Client: How does a binder cover a patch of strands and loops where greasy side chains lie among charged ones? My target is ureidoglycolate hydrolase from Pseudomonadota.

Its sequence is: MIEIEPRPLSQAEFAPFGRVIEAPALPRRDYFDAELASRRSHANASLSLVTNDPVRESVLAFSSLECHPHSSQSFIPMSAGRWLVVVAPDALGRPDMQQALAFIAGPSQGITFRPGVWHLGLHVLDRRSTHAIFMWRDGTEGDETFVDVEPTTIDLSKILKEA

My starting 77-residue minibinder is: SRLFTGEQFRAMTPAEKEVAVQIMVILGKVPAAGGPTDEQRRQVRALAAELARLRAESGADPEETEQLIRNILERIR

Consultant: It has to bury the nonpolar surface without stranding charges away from water. The structures and binding changes I describe are all computed, not measured.

Client: If we make p.Lys17Tyr in the binder's second helix, do we lose affinity?

Consultant: Yes, predicted affinity falls sharply. Lys17 lies against target Met1 and forms a salt bridge with target Glu3. The tyrosine design has no reliable placement, plausibly because that charge pair is gone.

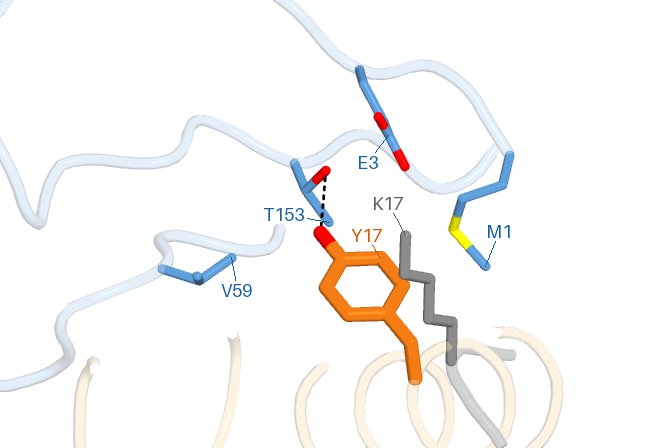
The p.Lys17Tyr swap, old side chain gray and new orange, with target Met1, Glu3, Val59 and Thr153 in blue. The close-ups each come from a single predicted structure, whose polar contacts are dashed; the text goes by what most predictions agree on, which may be fewer bonds.

Client: Does p.Lys17Asn weaken the interaction?

Consultant: Yes, it greatly weakens the modelled interaction, and docking is again uncertain. Both a large and a small neutral replacement fail, suggesting that lysine's charge and reach matter.

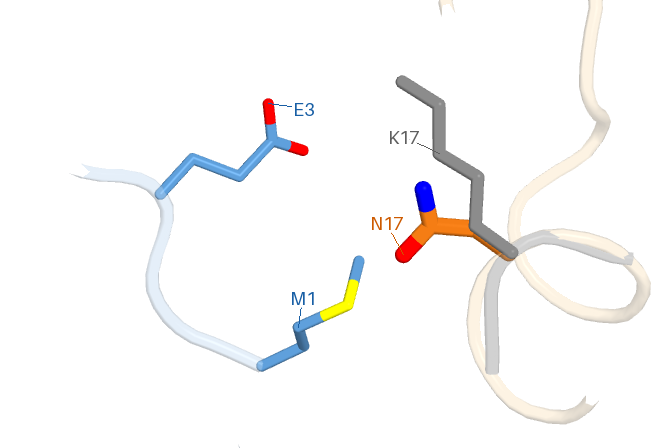
The p.Lys17Asn variant overlaid on the earlier pose, beside target Met1 and Glu3.

Client: Is p.Gly6Asn, in the first helix, worse at binding than the working design?

Consultant: Yes, it is predicted to be far worse. Gly6 only grazes target Ser58, Val59 and Ser157. With asparagine no convincing complex emerges, so there may be little room for a side chain.

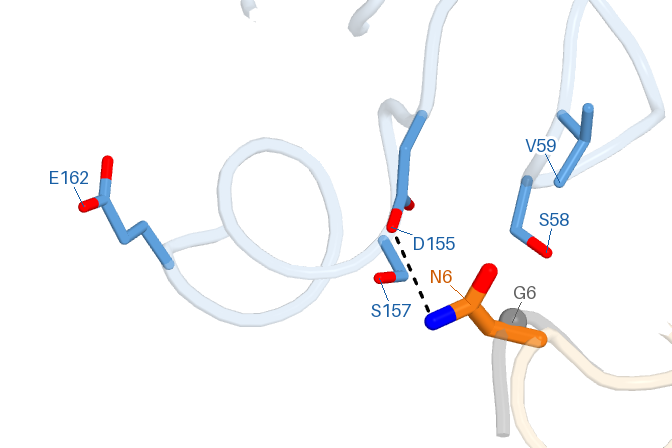
The p.Gly6Asn swap near target Ser58, Val59 and Ser157.

Client: Would you keep p.Val25Ile, in the second helix, or drop it?

Consultant: Keep it; computed binding improves, making this the working design. Both residues rest on target Ala61, Phe62 and Ser63, and isoleucine's extra carbon probably fills that patch better.

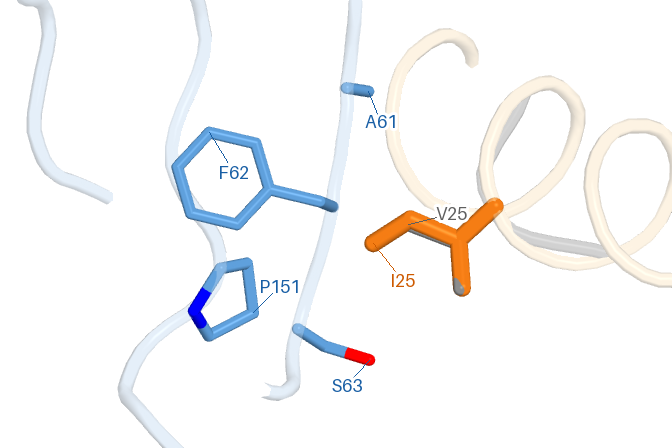
The p.Val25Ile swap with target Ala61, Phe62 and Ser63.

Client: Is p.Arg10Phe, in the first helix, going to bind worse?

Consultant: Yes, much worse by prediction. Arg10 makes a salt bridge to target Asp155 and a hydrogen bond to target Ser157. Phenylalanine trades both for packing against target Val59 and Asp155, likely a poor exchange beside a carboxylate. Binder Val21 and Met24 also lose touch with target Thr153 and Val59, respectively.

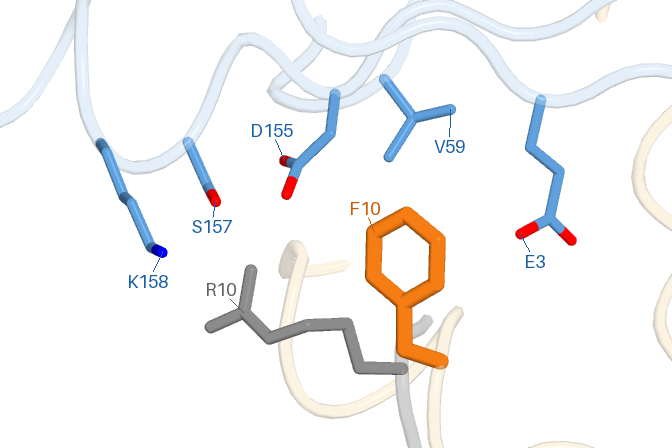
The p.Arg10Phe swap with target Val59, Asp155 and Ser157.

Client: If we make p.Val21Arg in the second helix, do we lose affinity?

Consultant: Yes, expected affinity drops steeply. Val21 nestles against target Met1 and Thr153, while the arginine design cannot be placed with confidence. A long, charged side chain may not fit there.

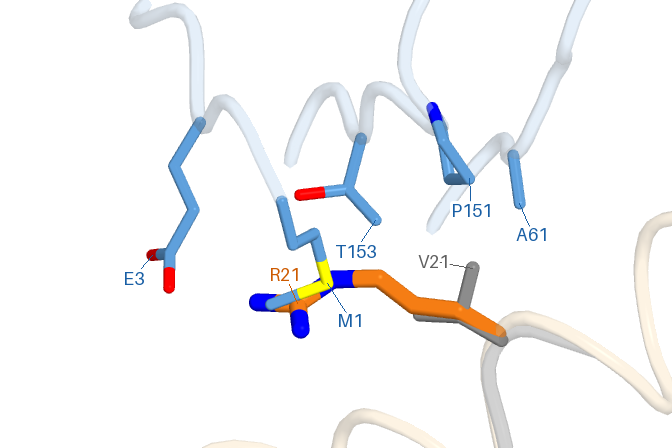
The p.Val21Arg variant overlaid on the earlier pose, near target Met1, Glu3 and Thr153.

Client: Does p.Gly6Arg weaken the interaction?

Consultant: Yes, the predicted weakening is severe. Where glycine hardly meets the target, arginine presses on target Asp155, and binder Arg10 loses its hydrogen bond to target Ser157. Crowding could explain both swaps at this position.

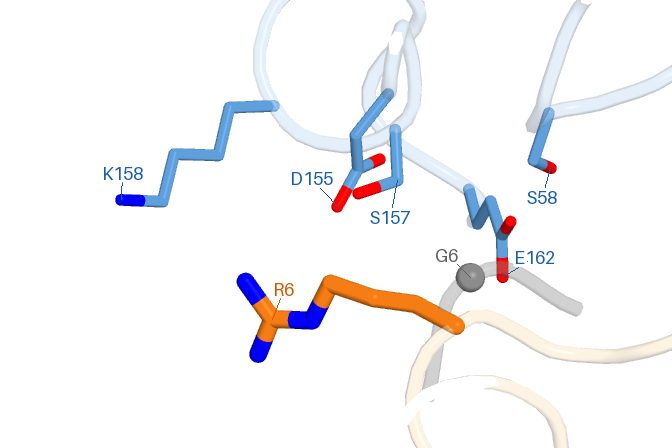
The p.Gly6Arg swap with target Ser58, Asp155 and Ser157.

Client: Is p.Met24Ile, in the second helix, worse than the working design?

Consultant: No, modelled binding is roughly equivalent. Either hydrophobic side chain covers target Val59 and Ala61. The working design retains methionine.

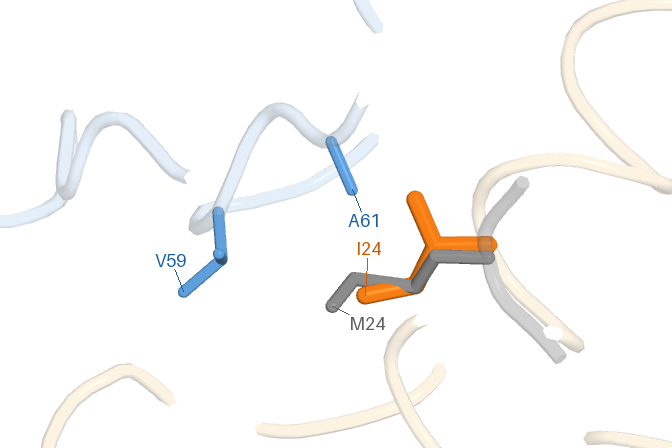
The p.Met24Ile swap with target Val59 and Ala61.

Client: Would you keep p.Arg10Tyr or drop it?

Consultant: Drop it; predicted binding suffers. Like phenylalanine, tyrosine leans on target Val59 and Asp155. Its hydroxyl apparently cannot stand in for arginine's salt bridge and hydrogen bond.

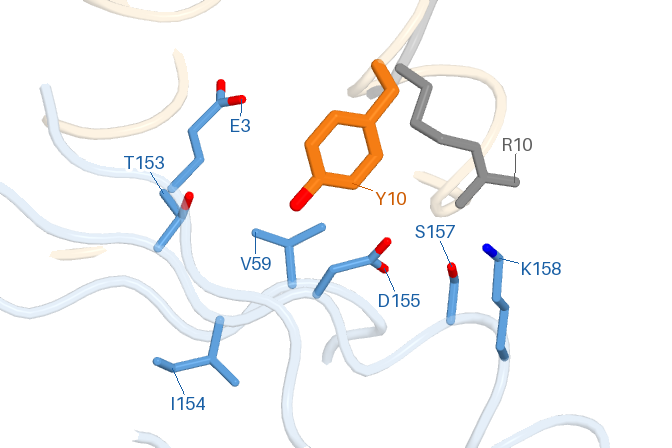
The p.Arg10Tyr swap with target Val59, Asp155 and Ser157.

Client: Is p.Arg2Pro, in the binder's opening loop, going to bind worse?

Consultant: No, it is expected to bind better, and it joins the working design. A hydrogen bond to target Ser58 gives way to packing against target Glu57. Proline restricts the backbone, which may steady this loop.

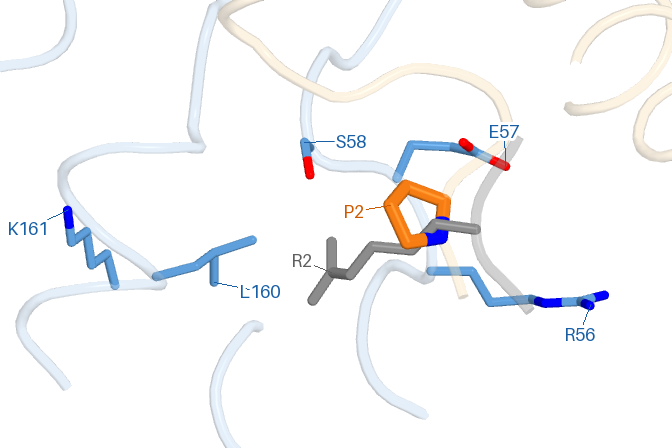
The p.Arg2Pro swap with target Arg56, Glu57 and Ser58.

Client: If we combine p.Pro2Arg, p.Gly6Phe, p.Val21Met and p.Ile25Val, do we lose affinity?

Consultant: Yes, computed affinity falls a long way, with no dependable bound arrangement. This undoes two favorable swaps, replaces the sensitive glycine and lengthens the side chain facing target Met1 and Thr153. No single swap can take the blame.

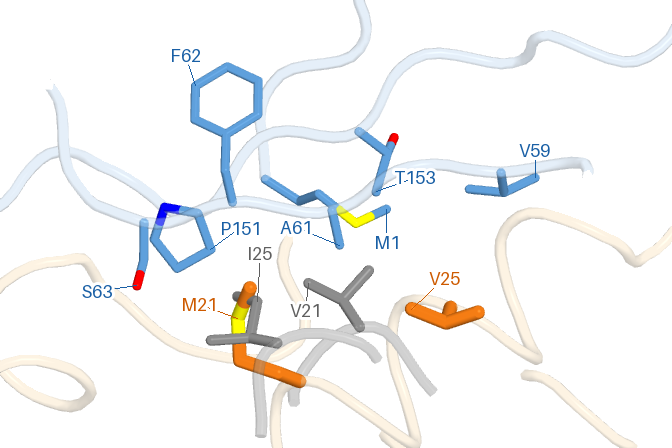
The p.Val21Met and p.Ile25Val swaps with target Met1, Ala61, Phe62, Ser63 and Thr153.

Client: Does p.Leu3Ile, in the opening loop, weaken the interaction?

Consultant: No, the predicted interaction tightens, so Ile3 carries forward. Both residues pack against target Glu57 and make a backbone hydrogen bond to it, so the gain may arise elsewhere. Binder Glu18 now hydrogen bonds to the backbone of target Met1, binder Val21 reaches target Pro151, and binder Arg75 no longer sits against the similarly charged target Arg56.

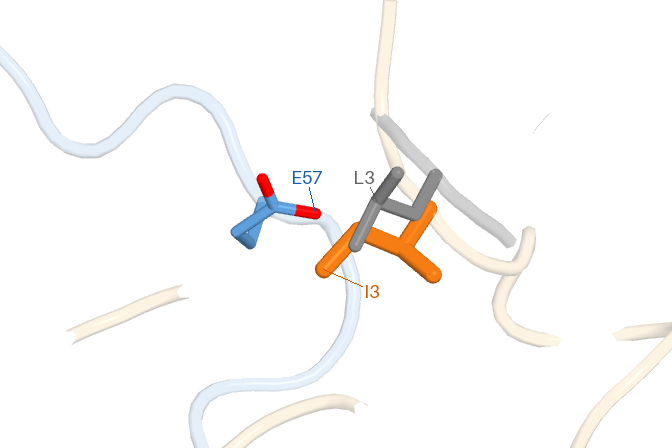
The p.Leu3Ile swap beside target Glu57.

Client: Is p.Val21Ala worse than the working design?

Consultant: No, computed binding is about equal, and valine stays. Alanine still touches target Met1 but gives up target Pro151 and Thr153, so those two contacts seem dispensable here.

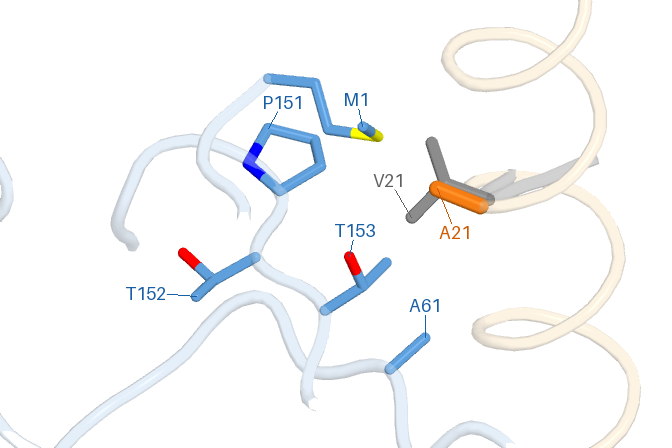
The p.Val21Ala swap with target Met1, Pro151 and Thr153.

Client: Would you keep p.Met24Val or drop it?

Consultant: Drop it; modelled binding suffers. Valine holds target Ala61 but loses target Val59, and binder Val21 slips off target Pro151. Since isoleucine is tolerated, short reach is a likelier cause than branching.

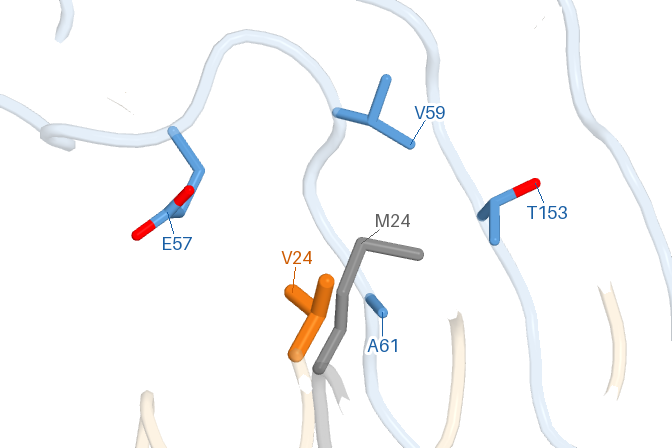
The p.Met24Val swap with target Val59 and Ala61.

Client: Is p.Arg10Tyr going to bind worse in the current working design?

Consultant: Yes, far worse in this prediction. Without arginine's links to target Asp155 and Ser157, the binder now finds no trustworthy position. The contacts don't explain why the penalty is larger here.

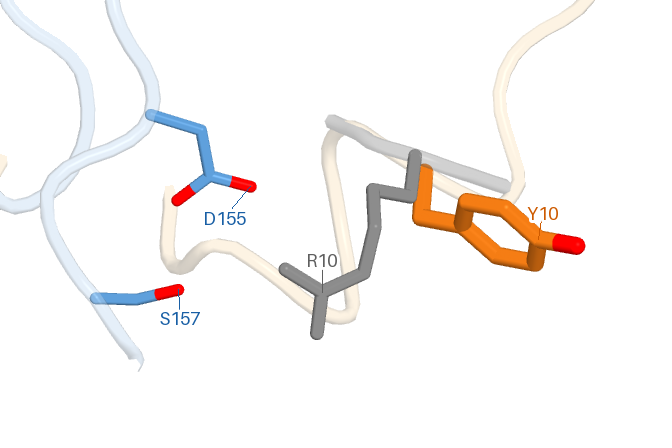
The p.Arg10Tyr variant overlaid on the earlier pose, beside target Asp155 and Ser157.

Client: If we combine p.Val21Ala, p.Gln22Leu, p.Met24Ile and p.Pro31Asp, all in the second helix, do we lose affinity?

Consultant: No, we gain predicted affinity, and all four enter the working design. Gln22 and Pro31 have no consistent partner, whereas Leu22 meets target Pro151 and Asp31 forms a salt bridge with target Arg56, though near the negative target Glu57. Ala21 keeps target Met1, and Ile24 keeps target Val59 and Ala61.

Meanwhile, binder Phe9 and Glu18 lose their contacts with target Met1, and binder Arg75 returns beside target Arg56. The swaps at 21 and 24 are each neutral alone, which points toward Leu22 or Asp31, but neither is tested separately.

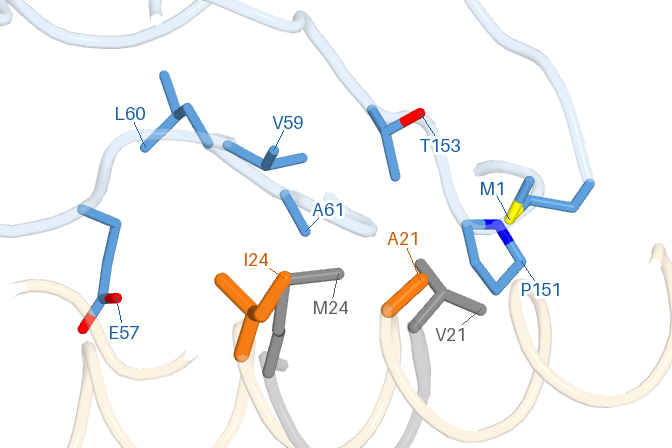
The p.Val21Ala and p.Met24Ile swaps with target Met1, Val59, Ala61 and Pro151.

Client: Which design is best overall?

Consultant: That one. Its predicted binding is far better than the starting design's, and its interface is modelled with confidence. It carries Pro2, Ile3, Ala21, Leu22, Ile24, Ile25 and Asp31.

Its sequence is: SPIFTGEQFRAMTPAEKEVAALIIIILGKVDAAGGPTDEQRRQVRALAAELARLRAESGADPEETEQLIRNILERIR

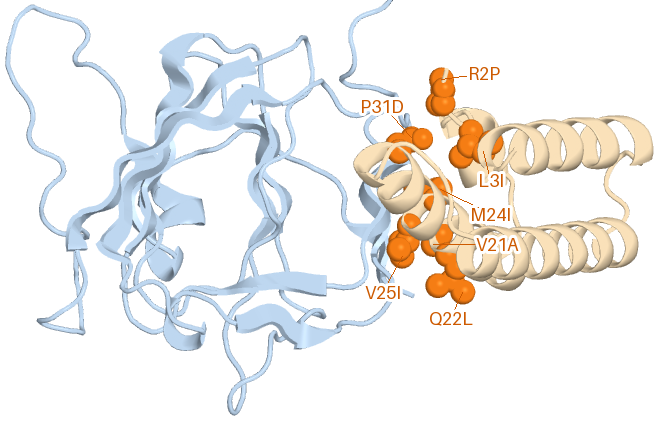
The whole final complex, target pale blue and binder pale orange, with side chains that differ from the start as orange spheres.

Client: So what does this target want from a binder?

Consultant: The predictions favor two positive anchors, binder Arg10 for target Asp155 and Ser157, and binder Lys17 for target Glu3. Over the strands they favor hydrophobic side chains with enough reach: methionine or isoleucine at binder position 24 for target Val59 and Ala61, and isoleucine at 25 for target Ala61 through Ser63. Binder Pro2 and Ile3 suit the target loop around Glu57. Binder Leu22 and Asp31 extend the interface to target Pro151 and Arg56, though they are supported only as part of a combination.

The predictions also favor leaving binder position 6 as glycine and keeping 21 small, as valine or alanine. They argue against aromatic rings at 10, neutral replacements at 17, arginine at 21 and shortening 24 to valine.